The target is a DUF695 domain-containing protein from Mycoplasmatota: MDDLVFKKMRVKPGTPGVYLYAPKEYQEMVQNQDFVDFNSQMNPKFIHLFVESKKEYEIRIQEALSIMDDDARLWISYKKSNNKVKYDINRDSFFIFAKKDGLIPNANISLDEEWSCVGFKKSLE

The starting design is a 65-residue minibinder: NLEERDREANREMALVYYEIFREQGKITDEEFEELVREFEEALEEGFFDLIDVYEEFLRRKRRRR

Predicted starting complex, target first:
């Protein structure tokens, strides 16, 4: 993983943020970058949730929503299926159940070969 | 490469949501076609945010509601 993903996400340097359930590689990557301040005491404007399954999404999404202000951006990363490993979450199914939680996807980026990431806003009405 | 894959993924996602907006009556058929072209231009400039493109499009086309 490379901190160039924060440029793709259009994060303004110094944005207060949190990550939830992130893999070790992400946690190590974010220690040496200036885009997101993961040590801020301010309300987060950048929230990054990681899930490997639909079940994990269902359990974890409410935690992310509880800290998400109306103007915050939520990014959710999920594992890519391939010929060797199949996951029960993919881009299309994810859009369906994220919609039920009042989320509208606004961008999709790759973090690396294993993780895809979708950015969301709260529903516009 | 990853950049091209990201552009394609965002193109596909934008078409789904702009079609939903058209079906909901939020934009006309003509506005849908214009919006898709504007999103393609944004992708070429490296800007993938389909909602920001949509909102800016509406502000420009509709002025103050």
């Amino acid at each position: 993983m490379d901190d160039l993903v924060f440029k793709k996400m259009r994060v303004k340097p110094g944005t207060p943020g949190v990550y939830l359930y992130a893999p070790k590689e992400y946690q190590e990557m974010v220690q040496n970058q200036d885009f997101v301040d993961f040590n801020s005491q301010m309300n987060p404007k950048f929230i990054h949730l990681f899930v490997e399954s639909k079940k994990e999404y269902e359990i974890r999404i409410q935690e992310a929503l509880s800290i998400m202000d109306d103007d915050a951006r939520l990014w959710i990363s999920y594992k890519k299926s391939n010929n060797k490993v199949k996951y029960d979450i993919n881009r299309d199914s994810f859009f369906i159940f994220a919609k039920k939680d009042g989320l509208i996807p606004n961008a999709n980026i790759s973090l690396d070969e294993e993780w895809s990431c979708v950015g969301f806003k709260k529903s516009l009405e | 490469n990853l950049e091209e894959r990201d552009r394609e993924a965002n193109r596909e996602m934008a078409l789904v949501y702009y079609e939903i907006f058209r079906e909901q009556g939020k934009i006309t058929d003509e506005e849908f076609e214009e919006l898709v072209r504007e999103f393609e231009e944004a992708l070429e400039e490296g800007f993938f945010d389909l909602i920001d493109v949509y909102e800016e499009f509406l502000r420009r086309k509709r002025r103050r509601r």

All structures and binding outcomes here are computed predictions, not measurements.

## Design 1: K26R

Does K26R improve binding to the target? No, it is predicted to be roughly neutral, and the starting design remains the incumbent. Lys26, in a binder loop, only grazes the target's Glu125, and the arginine cannot be placed reliably. Exchanging one positive side chain for another probably matters little at so marginal a contact.

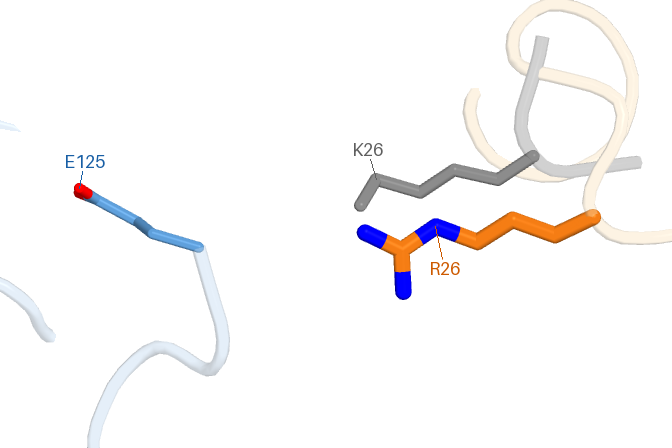
K26R beside target Glu125, with the old side chain in gray, the new one in orange and the target in blue. Only one of the repeated predictions is pictured each time, with dashes for its possible hydrogen bonds; the text follows the consensus of the predictions, so the two can differ.

## Design 2: D52E

Is D52E better, worse or the same as the incumbent? The same, by prediction, so we keep aspartate. From the binder's third helix, Asp52 forms salt bridges with target Arg73 and Lys121. Glutamate offers that negative charge on a longer arm, but the model is too uncertain to say whether the bridges survive.

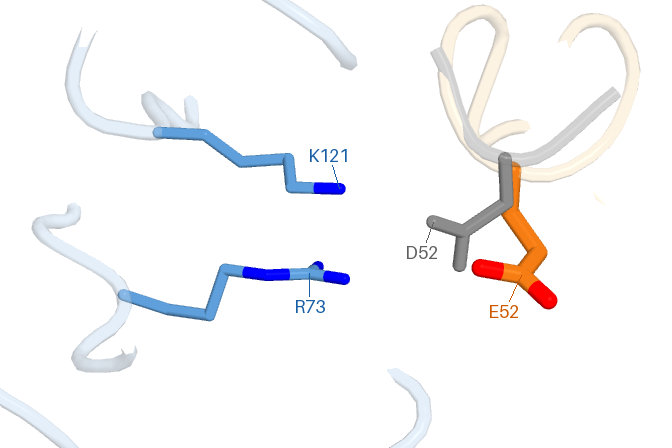
D52E with target Arg73 and Lys121.

## Design 3: A9N/F48Y

If A9N/F48Y were built, would it beat the incumbent? Most likely, the prediction says, and it becomes the new incumbent. In the binder's first helix, Ala9 rests against target Asn108, whereas the amide of Asn9 makes a hydrogen bond to it. In the loop before the third helix, Tyr48 lies against target Ile109 as phenylalanine did. Binder Asp49 meanwhile loses its hydrogen bond to target Asn106. The mutations arrive together, so neither can claim the gain alone.

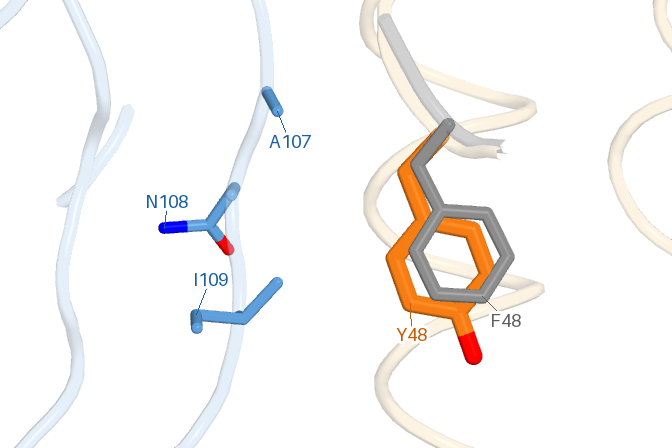
F48Y with target Ala107, Asn108 and Ile109.

## Design 4: Y48Q

Does Y48Q bring about stronger binding? No, predicted binding weakens, and the binder keeps Tyr48. Its ring covers target Ile109, a hydrophobic side chain on a strand. Where glutamine would sit is unclear, but a flexible, polar side chain is plausibly a poorer partner for isoleucine.

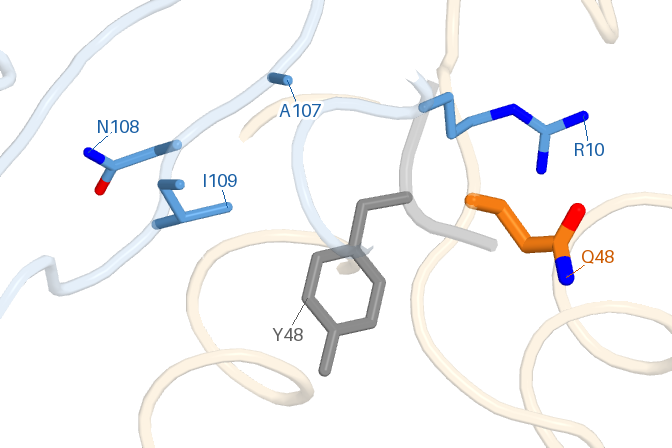
Y48Q with target Arg10, Ala107, Asn108 and Ile109.

## Design 5: D49W

True or false: D49W makes a weaker binder? False, it is modelled as stronger and takes over as the incumbent. Asp49, in the same binder loop, forms a salt bridge with target Arg73 and touches target Asn106. Tryptophan gives up the bridge and spreads across the target's Lys8, Met9, Arg10, Trp75, Asn106 and Ala107.

Elsewhere, binder Leu50 and Ile51 gain backbone hydrogen bonds to target Asn106, and binder Tyr17 reaches target Ile104, though binder Asn9 loses its bond to target Asn108. This site seems to reward nonpolar contact more than a charge pair.

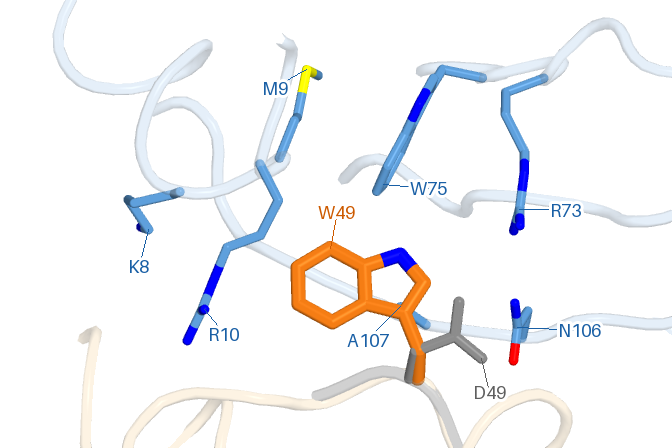
D49W among target Lys8, Met9, Arg10, Arg73, Trp75, Asn106 and Ala107.

## Design 6: W49L

Is W49L harmful or helpful? Helpful, apparently, in the prediction, so leucine is carried forward. It keeps contact with target Arg10, Trp75 and Asn106 while letting go of Lys8, Met9 and Ala107, and the backbone of binder Gly46 gains a hydrogen bond to target Arg10. Perhaps the smaller hydrophobic side chain lets the loop settle more comfortably. Touching more residues need not mean fitting better.

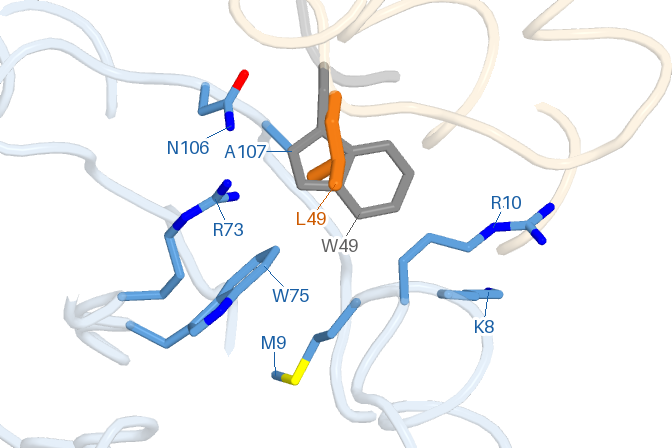
W49L among target Lys8, Met9, Arg10, Arg73, Trp75, Asn106 and Ala107.

## Design 7: R5E/L50F

Does R5E/L50F improve binding? Yes, it is predicted to, and both mutations join the incumbent. Arg5, in the binder's first helix, holds a positive charge near target Lys80. Glutamate removes that likely repulsion, though it only brushes target Lys80 and Ser110. In the third helix, Phe50 retains leucine's backbone hydrogen bonds to target Asn106 and extends its contact to the flanking Pro105 and Ala107.

Binder Asn9 also gains hydrogen bonds to target Arg91 and Asn108, while binder Met13, Glu45 and Ile51 give up some contact. Charge relief, broader packing or both could explain the gain.

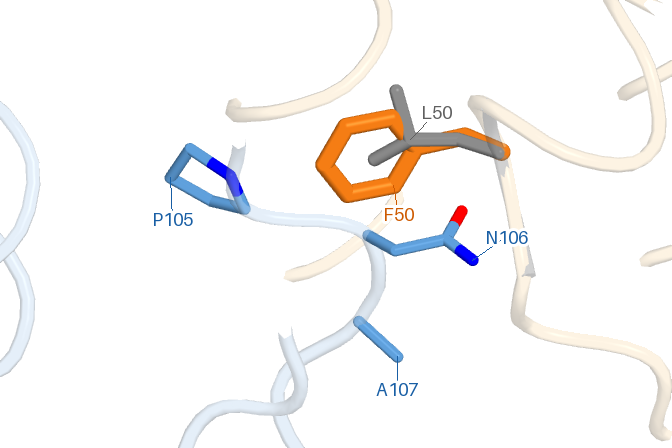
L50F with target Pro105, Asn106 and Ala107.

## Design 8: E3D/L49Q

Can you tell whether E3D/L49Q is better, worse or the same? It is computed to be about the same, and neither mutation is kept. In the binder's first helix, Glu3 has no lasting partner, whereas Asp3 forms a salt bridge with target Lys8. Gln49 loses leucine's contact with target Trp75, but reaches target Ala107 and hydrogen bonds to the backbone of target Lys8. The mutations may each be neutral, or they may cancel.

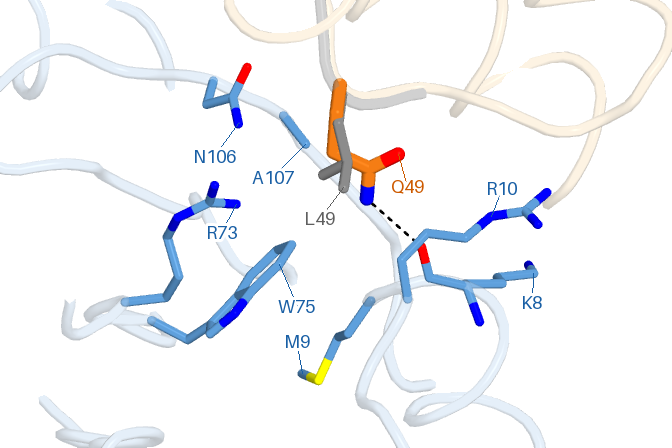
L49Q among target Lys8, Met9, Arg10, Arg73, Trp75, Asn106 and Ala107.

## Design 9: Y48K

Suppose we built Y48K: would it outdo the incumbent? Probably not; it is predicted to fall far short, so tyrosine stays. Binder Tyr48 now lies against target Lys8 and Ile109, while lysine merely skims target Arg10. Other contacts go too: binder Tyr17 with target Ile104, binder Gly46 with target Arg10, and binder Leu49 with target Trp75. As with glutamine, losing the ring probably hurts, and a positive charge near the target's Lys8 and Arg10 may compound the damage.

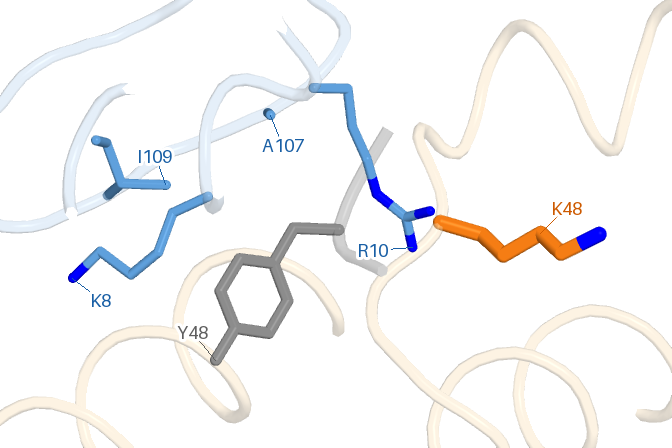
Y48K with target Lys8, Arg10, Ala107 and Ile109.

## Design 10: L2K/E5F

Does L2K/E5F give stronger binding than the incumbent? No, modelled binding weakens, and the pair is dropped. Leu2, in the binder's first helix, leans on target Ser110 and Asp112. Lysine keeps only the serine contact and brings its charge close to target Lys8. Phe5 finds no steady partner where glutamate made light contact, and binder Asp6 loses a hydrogen bond to target Ser110. Repulsion and an unused hydrophobic ring are both plausible costs, but we cannot separate them.

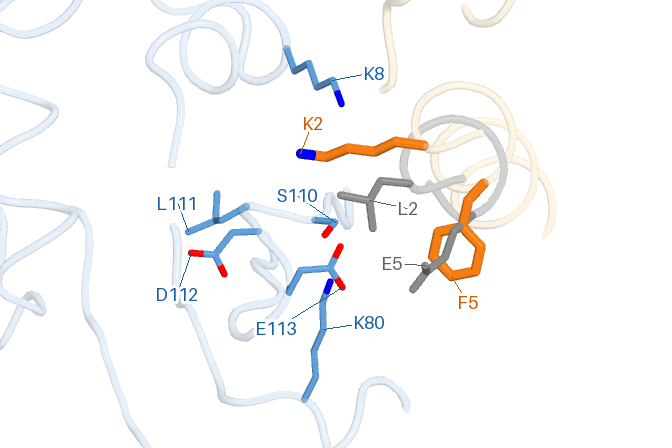
L2K/E5F with target Lys8, Lys80 and Ser110 through Glu113.

## Design 11: F47Y

True or false: F47Y weakens the binder? False; predicted binding hardly shifts, and the incumbent stands. At this binder loop position, either ring lies against target Arg10. The added hydroxyl appears to contribute little, and a new contact between binder Val16 and target Phe95 brings no evident benefit.

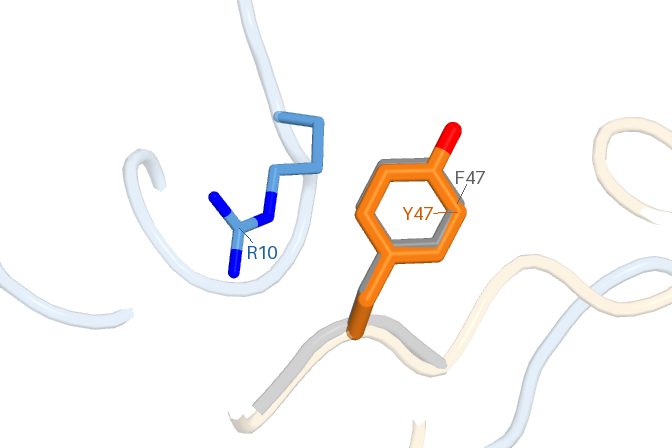
F47Y beside target Arg10.

## Design 12: E45R

Is E45R harmful or helpful? Neither, as far as the prediction shows, so glutamate stays. From the binder's second helix, both side chains make only glancing contact with target Arg10, which may be why reversing the charge is tolerated. Binder Leu49 loses touch with target Asn106 at no clear cost.

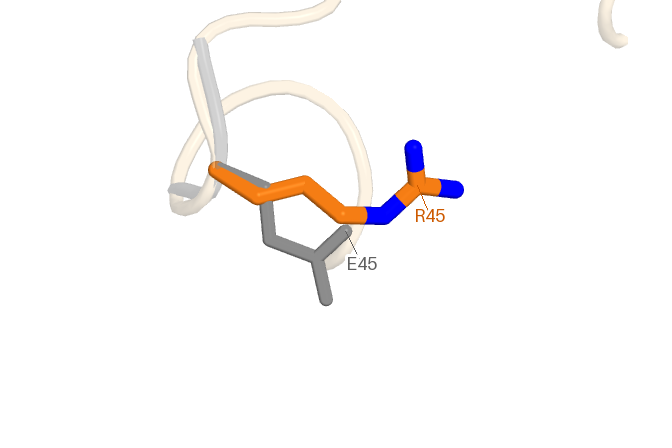
E45R, with no target residue near enough to be drawn.

## Design 13: F50M

Does F50M improve binding? No, it makes predicted binding worse, and the binder keeps Phe50. Methionine preserves the backbone hydrogen bonds and the contacts with target Pro105 and Asn106, but loses target Ala107. Binder Met13 and Ile51 gain contacts, while binder Leu2 leaves target Ser110 and binder Asn9 loses its bond to target Asn108. A rigid ring may seat the binder on this strand better than a flexible chain does.

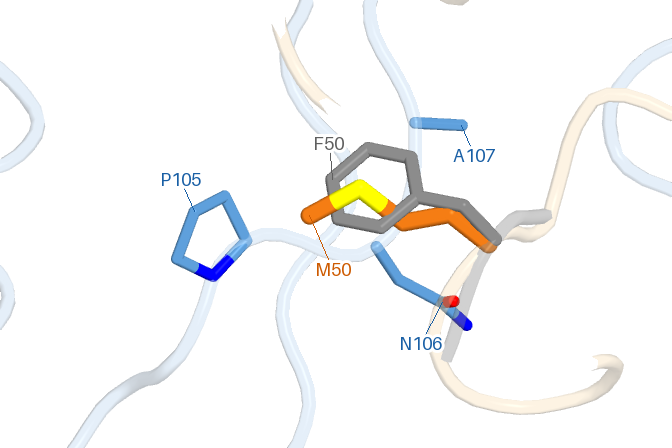
F50M with target Pro105, Asn106 and Ala107.

## Design 14: D6N

Is D6N better, worse or the same? About the same in the model, so we retain aspartate. Asp6, in the binder's first helix, forms a salt bridge with target Lys8, touches target Ile109 and hydrogen bonds to both the backbone and side chain of target Ser110. Asparagine keeps only the bond to the backbone. With mixed gains and losses elsewhere, the contacts do not explain why this costs so little.

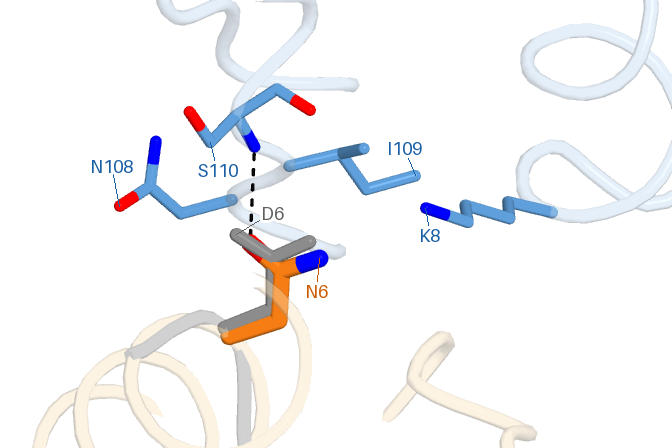
D6N with target Lys8, Asn108, Ile109 and Ser110.

## Design 15: E45D/F47I

Assuming E45D/F47I were built, would it beat the incumbent? Probably not; it is expected to fall short and is set aside. The shorter Asp45 loses even glutamate's faint contact with target Arg10, and Ile47 scarcely reaches that arginine, where phenylalanine lay against it. Binder Tyr17 also parts from target Phe95. Aromatic faces suit arginine, so the missing ring is a reasonable suspect, though neither mutation is tested alone.

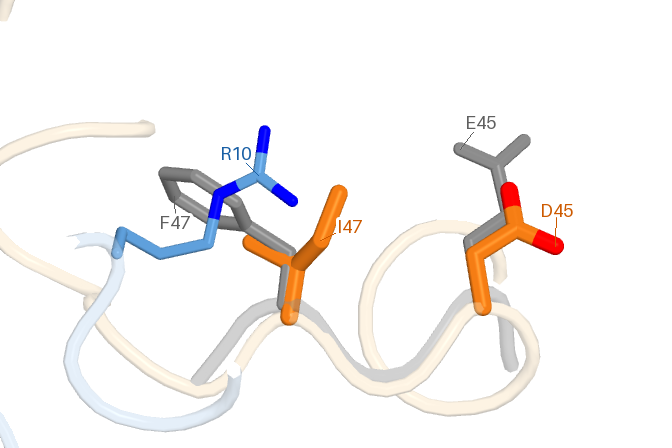
E45D/F47I beside target Arg10.

## Design 16: N10D

Does N10D bring about stronger binding? No, predicted binding weakens greatly, and asparagine stays. Asn10, in the binder's first helix, nestles against target Ala107 and Asn108 and hydrogen bonds to the latter's backbone. Aspartate has nearly the same shape, but it is charged and its side chain cannot donate a hydrogen bond. Either difference could be responsible, although we have no trustworthy placement to check.

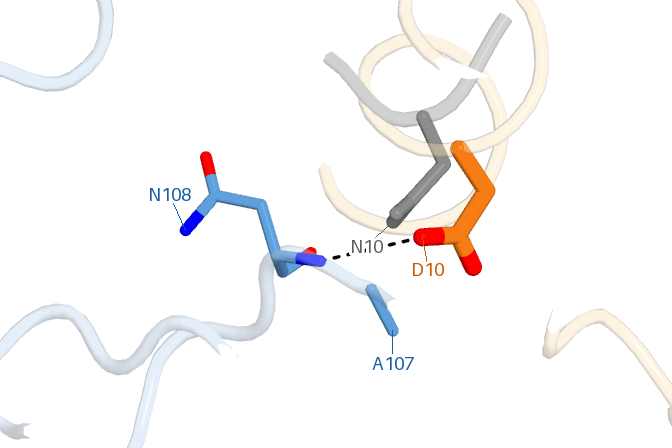
N10D with target Ala107 and Asn108.

## What the target wants

The best design overall is design 7, which carries R5E/A9N/F48Y/D49L/L50F and is predicted to bind far better than the start, with a confidently modelled interface.

Its sequence is: NLEEEDRENNREMALVYYEIFREQGKITDEEFEELVREFEEALEEGFYLFIDVYEEFLRRKRRRR

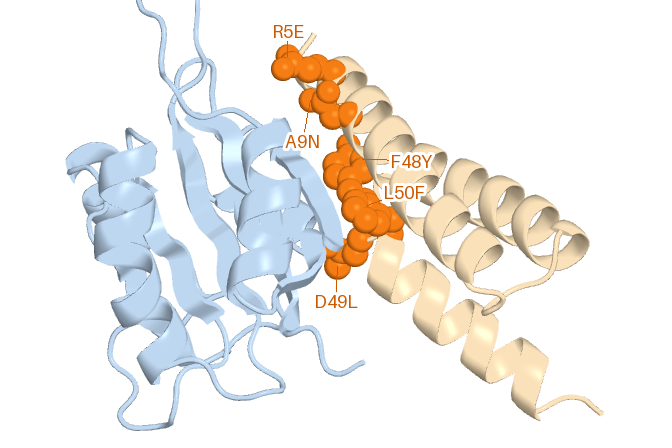
The final complex, with the target in pale blue, the binder in pale orange and the side chains that differ from the start as orange spheres.

The predictions favor a binder that covers the target strand from Ile104 to Ser110 and the nearby Lys8 and Arg10. Binder positions 47 to 50 are central: aromatic rings suit 47, 48 and 50, and a medium-sized, uncharged side chain such as leucine suits 49. Backbone hydrogen bonds from binder residues 50 to 52 hold target Asn106, while the binder's acidic Asp52 and Glu55 meet the basic patch of target Arg73 and Lys121.

In the binder's first helix, the predictions strongly favor a neutral amide over aspartate at position 10. Leu2, Glu5 and Asn9 are supported only by paired mutations, and Asp6 tolerates asparagine. Binder Glu12 pairs with target Arg91, and binder Met13 and Tyr17 cover target Phe95, though these positions are never varied.

Above all, the predictions argue against a positive charge at binder position 48 or a negative one at 10, and against trading the rings at 48 and 50 for flexible chains.